# Fitting a nanobody to a TfoX N-terminal domain

A surface that mixes methionines and aromatic rings with charged side chains and glycine-containing loops poses a chemical problem: a binder must cover nonpolar atoms without leaving buried polar groups unpaired. Here that surface belongs to a bacterial TfoX N-terminal domain-containing protein, and the binder is a nanobody.

Target sequence: MAYDEGLEVRIEEALAGREVTKKQMFGGLCFLDRGNMLCGIVKDGRLMLRVGKEAYESVLARPQVVKMDFTGKPMTGLVYIEPAGFEEDRDLKAWLELGLAFTGSLPDK

Starting nanobody: QLQLVESGGGLVQAGGSMRLSCAASRNLDSYATGWHRQAPGKQRELVAKIVALLEEYADSVKGRFTISRDNTKNTVYLQMNSLKVEDTAVYYCAAKNVYSRRTYWGQGTQVTVSS

In silico complex, binder last:
Amino acid sequence: MAYDEGLEVRIEEALAGREVTKKQMFGGLCFLDRGNMLCGIVKDGRLMLRVGKEAYESVLARPQVVKMDFTGKPMTGLVYIEPAGFEEDRDLKAWLELGLAFTGSLPDK
Amino acid sequence: QLQLVESGGGLVQAGGSMRLSCAASRNLDSYATGWHRQAPGKQRELVAKIVALLEEYADSVKGRFTISRDNTKNTVYLQMNSLKVEDTAVYYCAAKNVYSRRTYWGQGTQVTVSS
Repeated sequence: MAYDEGLEVRIEEALAGREVTKKQMFGGLCFLDRGNMLCGIVKDGRLMLRVGKEAYESVLARPQVVKMDFTGKPMTGLVYIEPAGFEEDRDLKAWLELGLAFTGSLPDK
Repeated sequence: QLQLVESGGGLVQAGGSMRLSCAASRNLDSYATGWHRQAPGKQRELVAKIVALLEEYADSVKGRFTISRDNTKNTVYLQMNSLKVEDTAVYYCAAKNVYSRRTYWGQGTQVTVSS
């Protein structure tokens, strides 16, 4: 299996009743909120989360959060969260709500 | 080892359009990809990148350039519209494996915009 199917179910349950679609990404799975990338499950078990530029620095300061970069340039507004950061369903849901707050400000795609 | 080969460069008049291609020697599924450029006497600068499903652009090219990727062809594209003389540079394709963190570069393709 390319990604954690148990985490997929946990995310689906946390997002129940929302307009969410899925797409393969990095050998894992990406969830889109009204066509806008919200979060993803990568092969190494980390949660990729889109928080947007305004929340980025404060989110990076939190435990279990790791930045992404390309050629030394960060992907501003996008973070990895280590598995320890969402072991509890309430923590996973809190992360997803943070991402939804950002994607909720975006137009439908 | 990942090999990247750029193509599609050449001479174009200001206001024109050009599409660059970057062919990868293997699947890019685990890779962040992008385009840099280097004008004579200047440092190499990031032009556009596509990581996961997100695109980012240098301010100088926003609204004029579009990066895209066709994973079935292992190819990254840069569509350049409304070209300016200031866009004249060697354009380089780059790919970074998001797990190993290793970055690979192409040899570059020259884009020359004449007034």

All structures and binding outcomes here are predictions, with no experimental measurements behind them. Numbering runs sequentially along each chain and follows no antibody scheme. Each candidate is made from, and compared with, the best design so far, called the reference.

## G34E/A52D/Y99H

Upon G34E/A52D/Y99H, the complex is predicted to form far less readily. In the reference, Ala52 of CDR2 lies against target Met25, Phe26 and Met48, Gly34 grazes target Phe70, and Tyr99 of CDR3 hydrogen-bonds to the target backbone. Carboxylates in nonpolar surroundings may be costly, but the candidate cannot be placed reliably, so the cause remains uncertain.

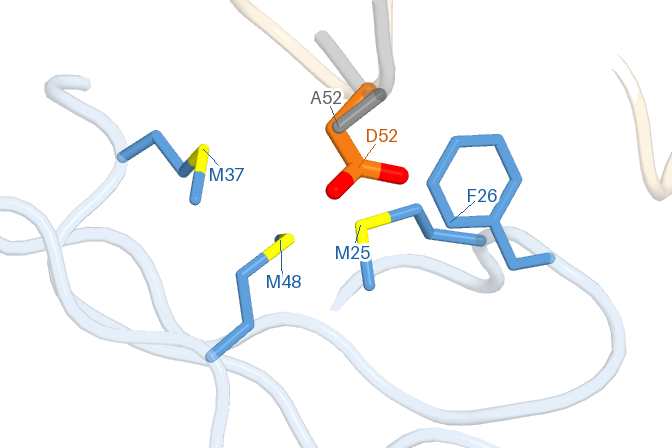
A52D laid onto the reference pose, with the old side chain gray, the new one orange, and target Met25, Phe26, Met37 and Met48 blue. The close-ups each come from a single predicted structure, whose polar contacts are dashed; the description keeps to bonds found in a majority of the models.

## E56D/R101Y

The E56D/R101Y candidate's predicted affinity is higher than that of the reference. Arg101 in CDR3 has no lasting partner, whereas Tyr101 hydrogen-bonds to target Arg46, plausibly a better neighbor for a neutral ring than for another cation. The shorter Asp56 nearly loses contact with target Met75. Both edits are carried forward.

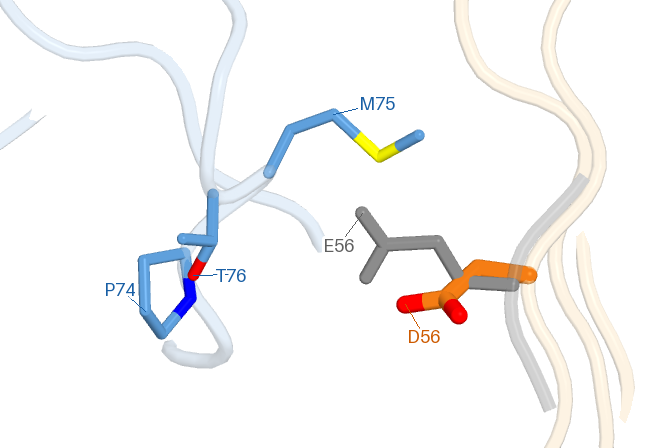
E56D beside target Pro74, Met75 and Thr76.

## A32I/L53D/Y99F

Relative to the reference, A32I/L53D/Y99F seems to favor complex formation in the model. Ile32 in CDR1 reaches target Met68 and Met75 as well as Phe70. Asp53 exchanges leucine's packing for a salt bridge with target Arg50.

The binder shifts, and Phe99, lacking the hydroxyl, gives up tyrosine's hydrogen bonds to settle against target Met25, Gly27, Gly28, Gly40, Ile41 and Val42. Glycines let a flat ring approach the backbone closely. No edit can take sole credit, and all three are kept.

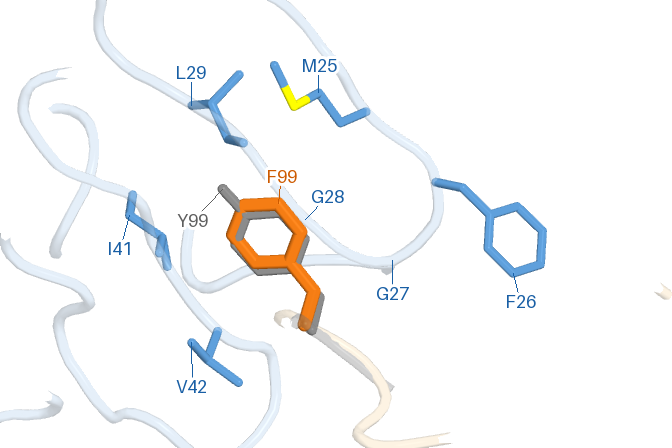
Y99F, with the old binder laid onto the new pose, near target Met25 through Leu29, Ile41 and Val42.

## D29I/K96V

D29I/K96V greatly weakens predicted binding. Binder Asp29 and Lys96 form salt bridges with target Lys23 and Asp69, respectively, and Lys96 also hydrogen-bonds to that aspartate's backbone. The replacements offer only nonpolar contact, apparently a poor exchange.

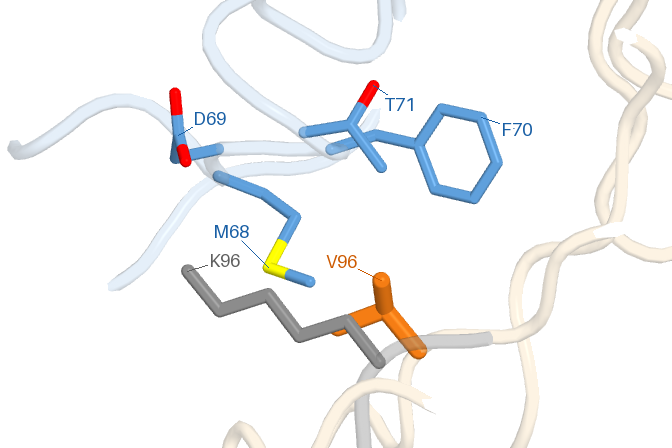
K96V beside target Met68, Asp69, Phe70 and Thr71.

## D56E/V98L

Upon D56E/V98L, the modelled complex forms more readily. Restoring Glu56 sacrifices a salt bridge with target Lys53, but keeps the hydrogen bonding to target Thr76 and adds packing there and on Met75. Leu98 retains valine's contacts with target Met48, Met68 and Tyr80 and extends to Met37, probably filling this methionine cluster better. Both edits enter the reference, although Lys96 loses its salt bridge.

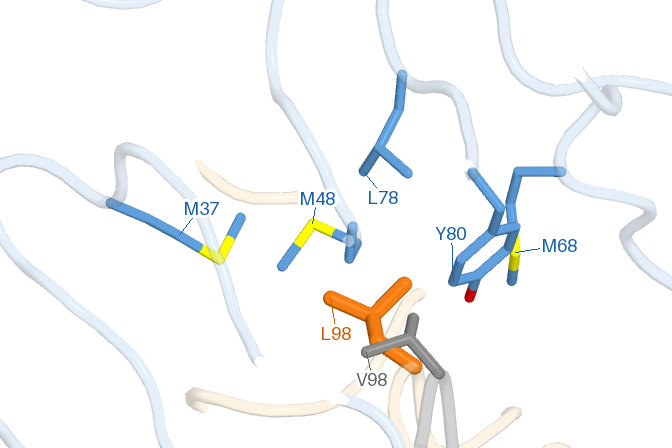
V98L among target Met37, Met48, Met68, Leu78 and Tyr80.

## D29E/Y101H

The computed affinity of D29E/Y101H is lower than the reference's. Glu29 preserves the salt bridge with target Lys23. In the reference, Tyr101 now rests against target Val42, Asp44 and Tyr80 and hydrogen-bonds to Asp44 and Arg46. The smaller histidine retains only the link to Arg46, which may explain the decline.

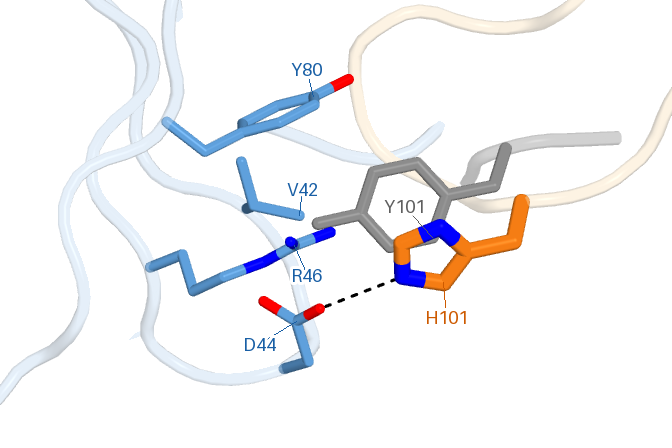
Y101H near target Val42, Asp44, Arg46 and Tyr80.

## A94V/Y101A

Relative to the reference, A94V/Y101A is predicted to disfavor complex formation strongly. Val94 meets target Phe70 as alanine does, though binder His36 loses contact with that ring. Ala101 reaches none of tyrosine's partners, probably the greater cost.

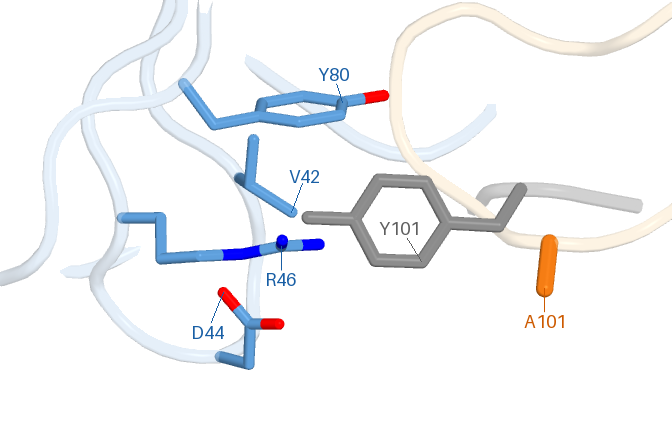
Y101A near target Val42, Asp44, Arg46 and Tyr80.

## L54I/F99W

L54I/F99W leaves predicted binding about unchanged. Ile54 keeps target Met75 while trading Gly77 for Arg50 and Leu78. Trp99 covers much the same glycine-rich patch as phenylalanine, suggesting that a larger ring can fit. Neither edit is adopted.

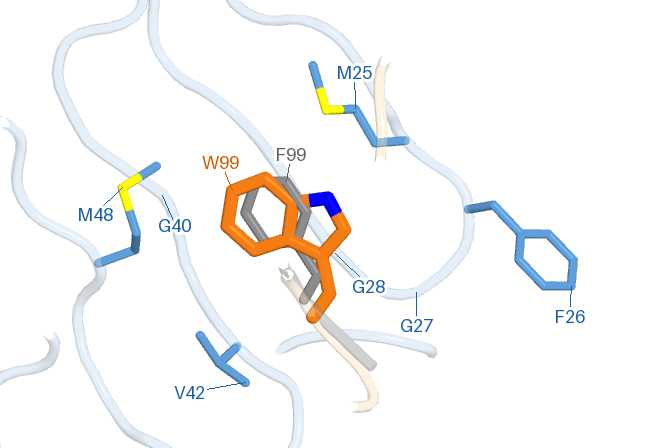
F99W against target Met25, Gly27, Gly28, Gly40, Val42 and Met48.

## R26S/K96L

Upon R26S/K96L, the complex is expected to form less readily. Ser26 loses arginine's contact with target Phe26. Leu96 still lies against target Met68 and Phe70, mimicking lysine's hydrocarbon stem, but has no amino group for the backbone of Asp69. Either loss could matter.

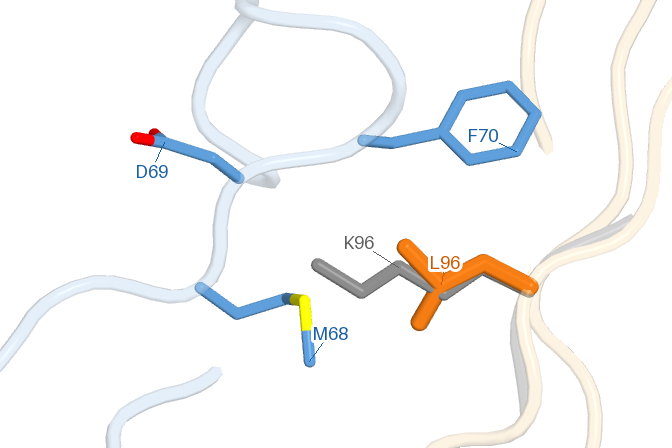
K96L beside target Met68, Asp69 and Phe70.

## K96T/L98M/F99Y

The K96T/L98M/F99Y candidate's modelled affinity falls below that of the reference. In a shifted pose, Thr96 lacks the hydrogen bond to target Asp69, Met98 leaves target Met37 and Met48, and Tyr99 moves from the glycine-rich patch to target Lys43. The patch may accommodate a hydroxyl poorly, although the edits' effects cannot be separated.

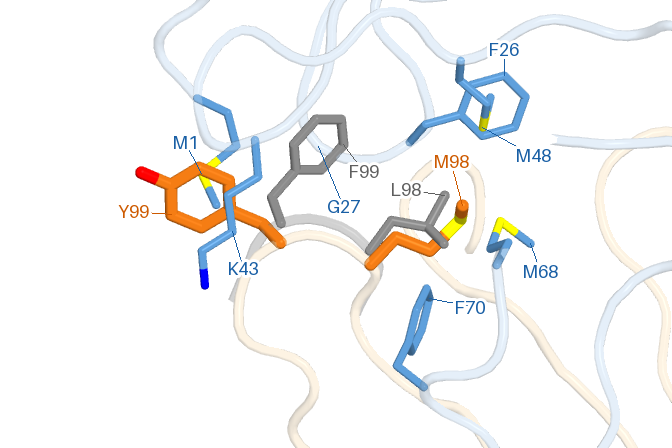
F99Y and L98M, with the old binder laid onto the new pose, near target Phe26, Gly27, Lys43, Met48, Met68 and Phe70.

## R26M/I32L/F99E

In the model, R26M/I32L/F99E seems to disfavor complex formation. Met26 lets go of target Phe26, and Leu32 trades target Met75 for Met68. Glu99 touches target Gly27 and makes a backbone hydrogen bond with Lys43, but vacates most of the ring's site, plausibly because burying a charge there is expensive.

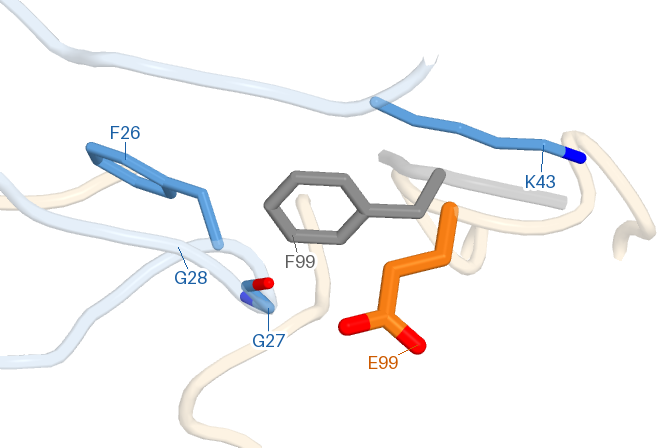
F99E, with the old binder laid onto the new pose, near target Phe26, Gly27, Gly28 and Lys43.

## D53W/A94M

D53W/A94M weakens computed binding. Trp53 replaces the salt bridge to target Arg50 with packing against Met37, Arg50 and Leu78, while Met94 reaches target Thr71 as well as Phe70. Binder Glu56 meanwhile loses part of its hold on target Met75 and Thr76. The added bulk apparently fails to repay these losses.

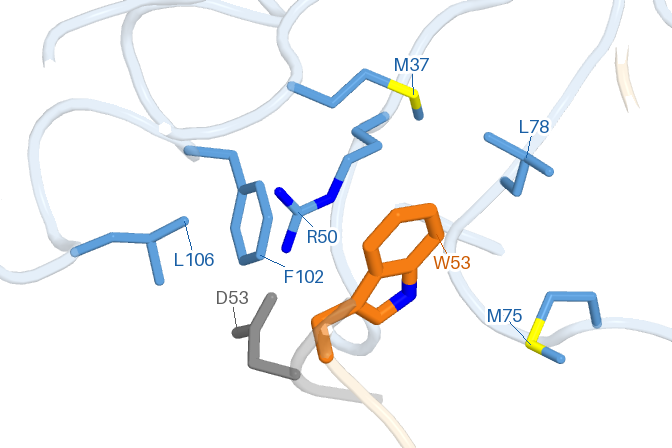
D53W among target Met37, Arg50, Met75, Leu78, Phe102 and Leu106.

## A95V/L98D

Upon A95V/L98D, the predicted complex forms much less readily. Position 95 only brushes target Phe70 with either side chain. Asp98 hydrogen-bonds to target Tyr80 but abandons Met37, Met48 and Met68. These methionines cannot replace the water around a carboxylate, making L98D the likelier cause.

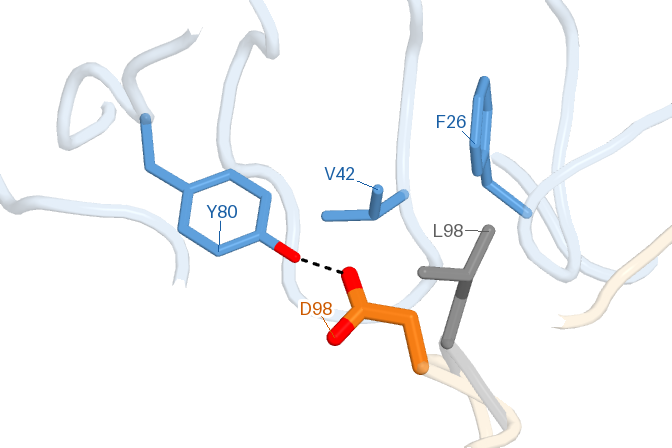
L98D, with the old binder laid onto the new pose, near target Phe26, Val42 and Tyr80.

## I32F/Y101V

The expected affinity of I32F/Y101V is far below the reference's. Phe32 adds target Met68 and Leu78 to isoleucine's contacts, but Val101 makes no persistent contact. Wider packing at position 32 seemingly cannot offset losing the tyrosine, and could bring strain of its own.

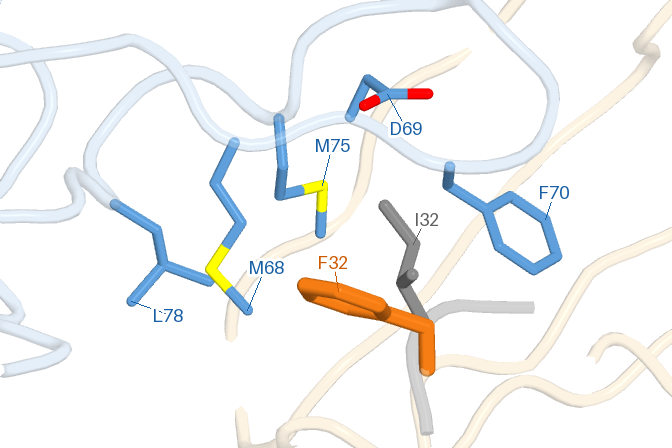
I32F among target Met68, Asp69, Phe70, Met75 and Leu78.

## I32Y/A94F/Y101D

Relative to the reference, I32Y/A94F/Y101D is predicted to disfavor complex formation sharply. No dependable arrangement emerges, so there are no new contacts to explain the result. Ile32 and Ala94 both meet target Phe70, where larger rings might crowd, and Asp101 might repel target Asp44.

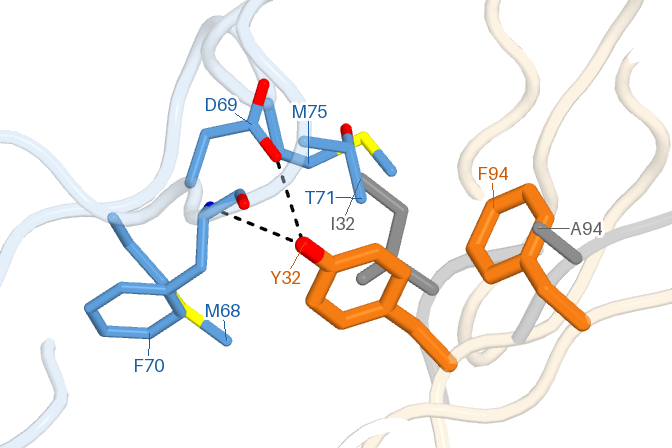
I32Y and A94F near target Met68, Asp69, Phe70, Thr71 and Met75.

## L98G/F99L/Y101R

L98G/F99L/Y101R greatly weakens modelled binding. Gly98 has no side chain for the methionine cluster, Leu99 moves to target Lys43 and Asp44, and Arg101 finds no stable partner. The pose shifts, and binder Asp29 loses its salt bridge, suggesting that CDR3 helps position CDR1.

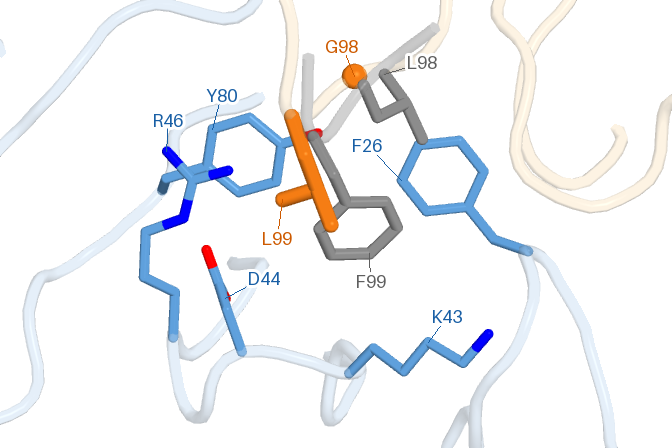
F99L and L98G, with the old binder laid onto the new pose, near target Phe26, Lys43, Asp44, Arg46 and Tyr80.

## Y31G/F99Y

Upon Y31G/F99Y, the complex is computed to form far less readily. Tyr99 again leaves most of phenylalanine's site, touching target Ala2 and Gly27, and binder Asp29 parts from target Lys23. Position 31 scarcely meets the target before or after, but glycine could loosen CDR1, so the hydroxyl may not be solely responsible. The reference stands.

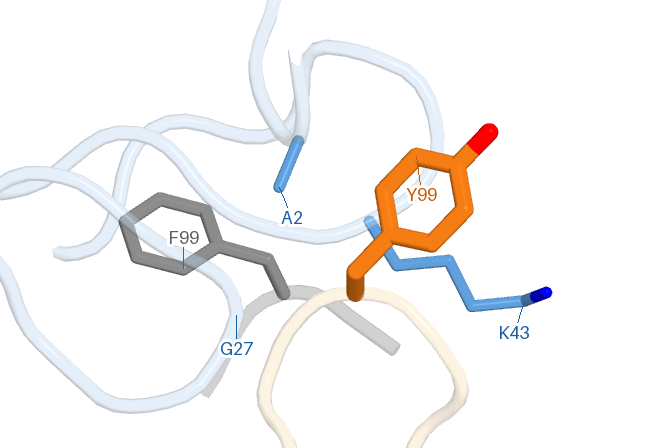
F99Y, with the old binder laid onto the new pose, near target Ala2, Gly27 and Lys43.

## The resulting design: A32I/L53D/V98L/Y99F/R101Y

The best design overall is the one produced by D56E/V98L, with position 56 back at its original glutamate. It is predicted to bind far better than the starting nanobody, and its interface is modelled with confidence.

Final sequence: QLQLVESGGGLVQAGGSMRLSCAASRNLDSYITGWHRQAPGKQRELVAKIVADLEEYADSVKGRFTISRDNTKNTVYLQMNSLKVEDTAVYYCAAKNLFSYRTYWGQGTQVTVSS

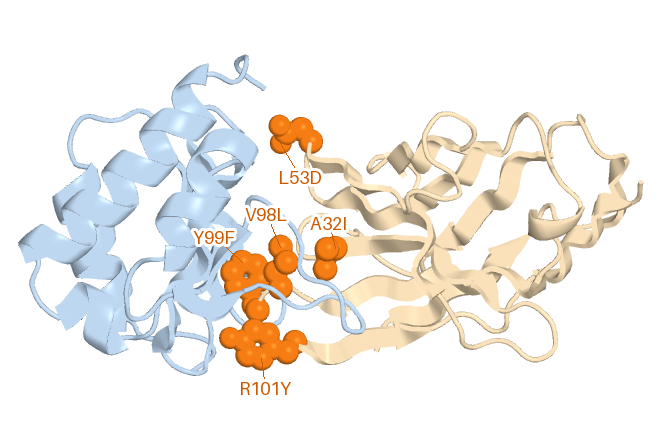
The whole final complex, with the target pale blue, the binder pale orange, and side chains that differ from the start as orange spheres.

## What the target asks of a binder

The predictions favor a CDR3 with leucine at 98 for the target's methionine cluster, phenylalanine at 99 for its glycine-rich patch (tryptophan appears tolerated), and tyrosine at 101 to combine ring packing with hydrogen bonds to target Asp44 and Arg46.

Around this core, they favor binder Ile32 against target Phe70 and Met75, in a loop also held by binder His36, Leu46, Lys49 and Trp105. Polar pairs complete the interface: binder Asp29, Asp53, Glu56 and Lys96 meet target Lys23, Arg50, Thr76 and the Asp69 backbone, respectively.

Because the edits come in groups, these preferences are inferences. The predictions argue against charge or glycine at 98, polar or aliphatic replacements at 99, removing Tyr101, and exchanging the paired charged side chains for nonpolar bulk.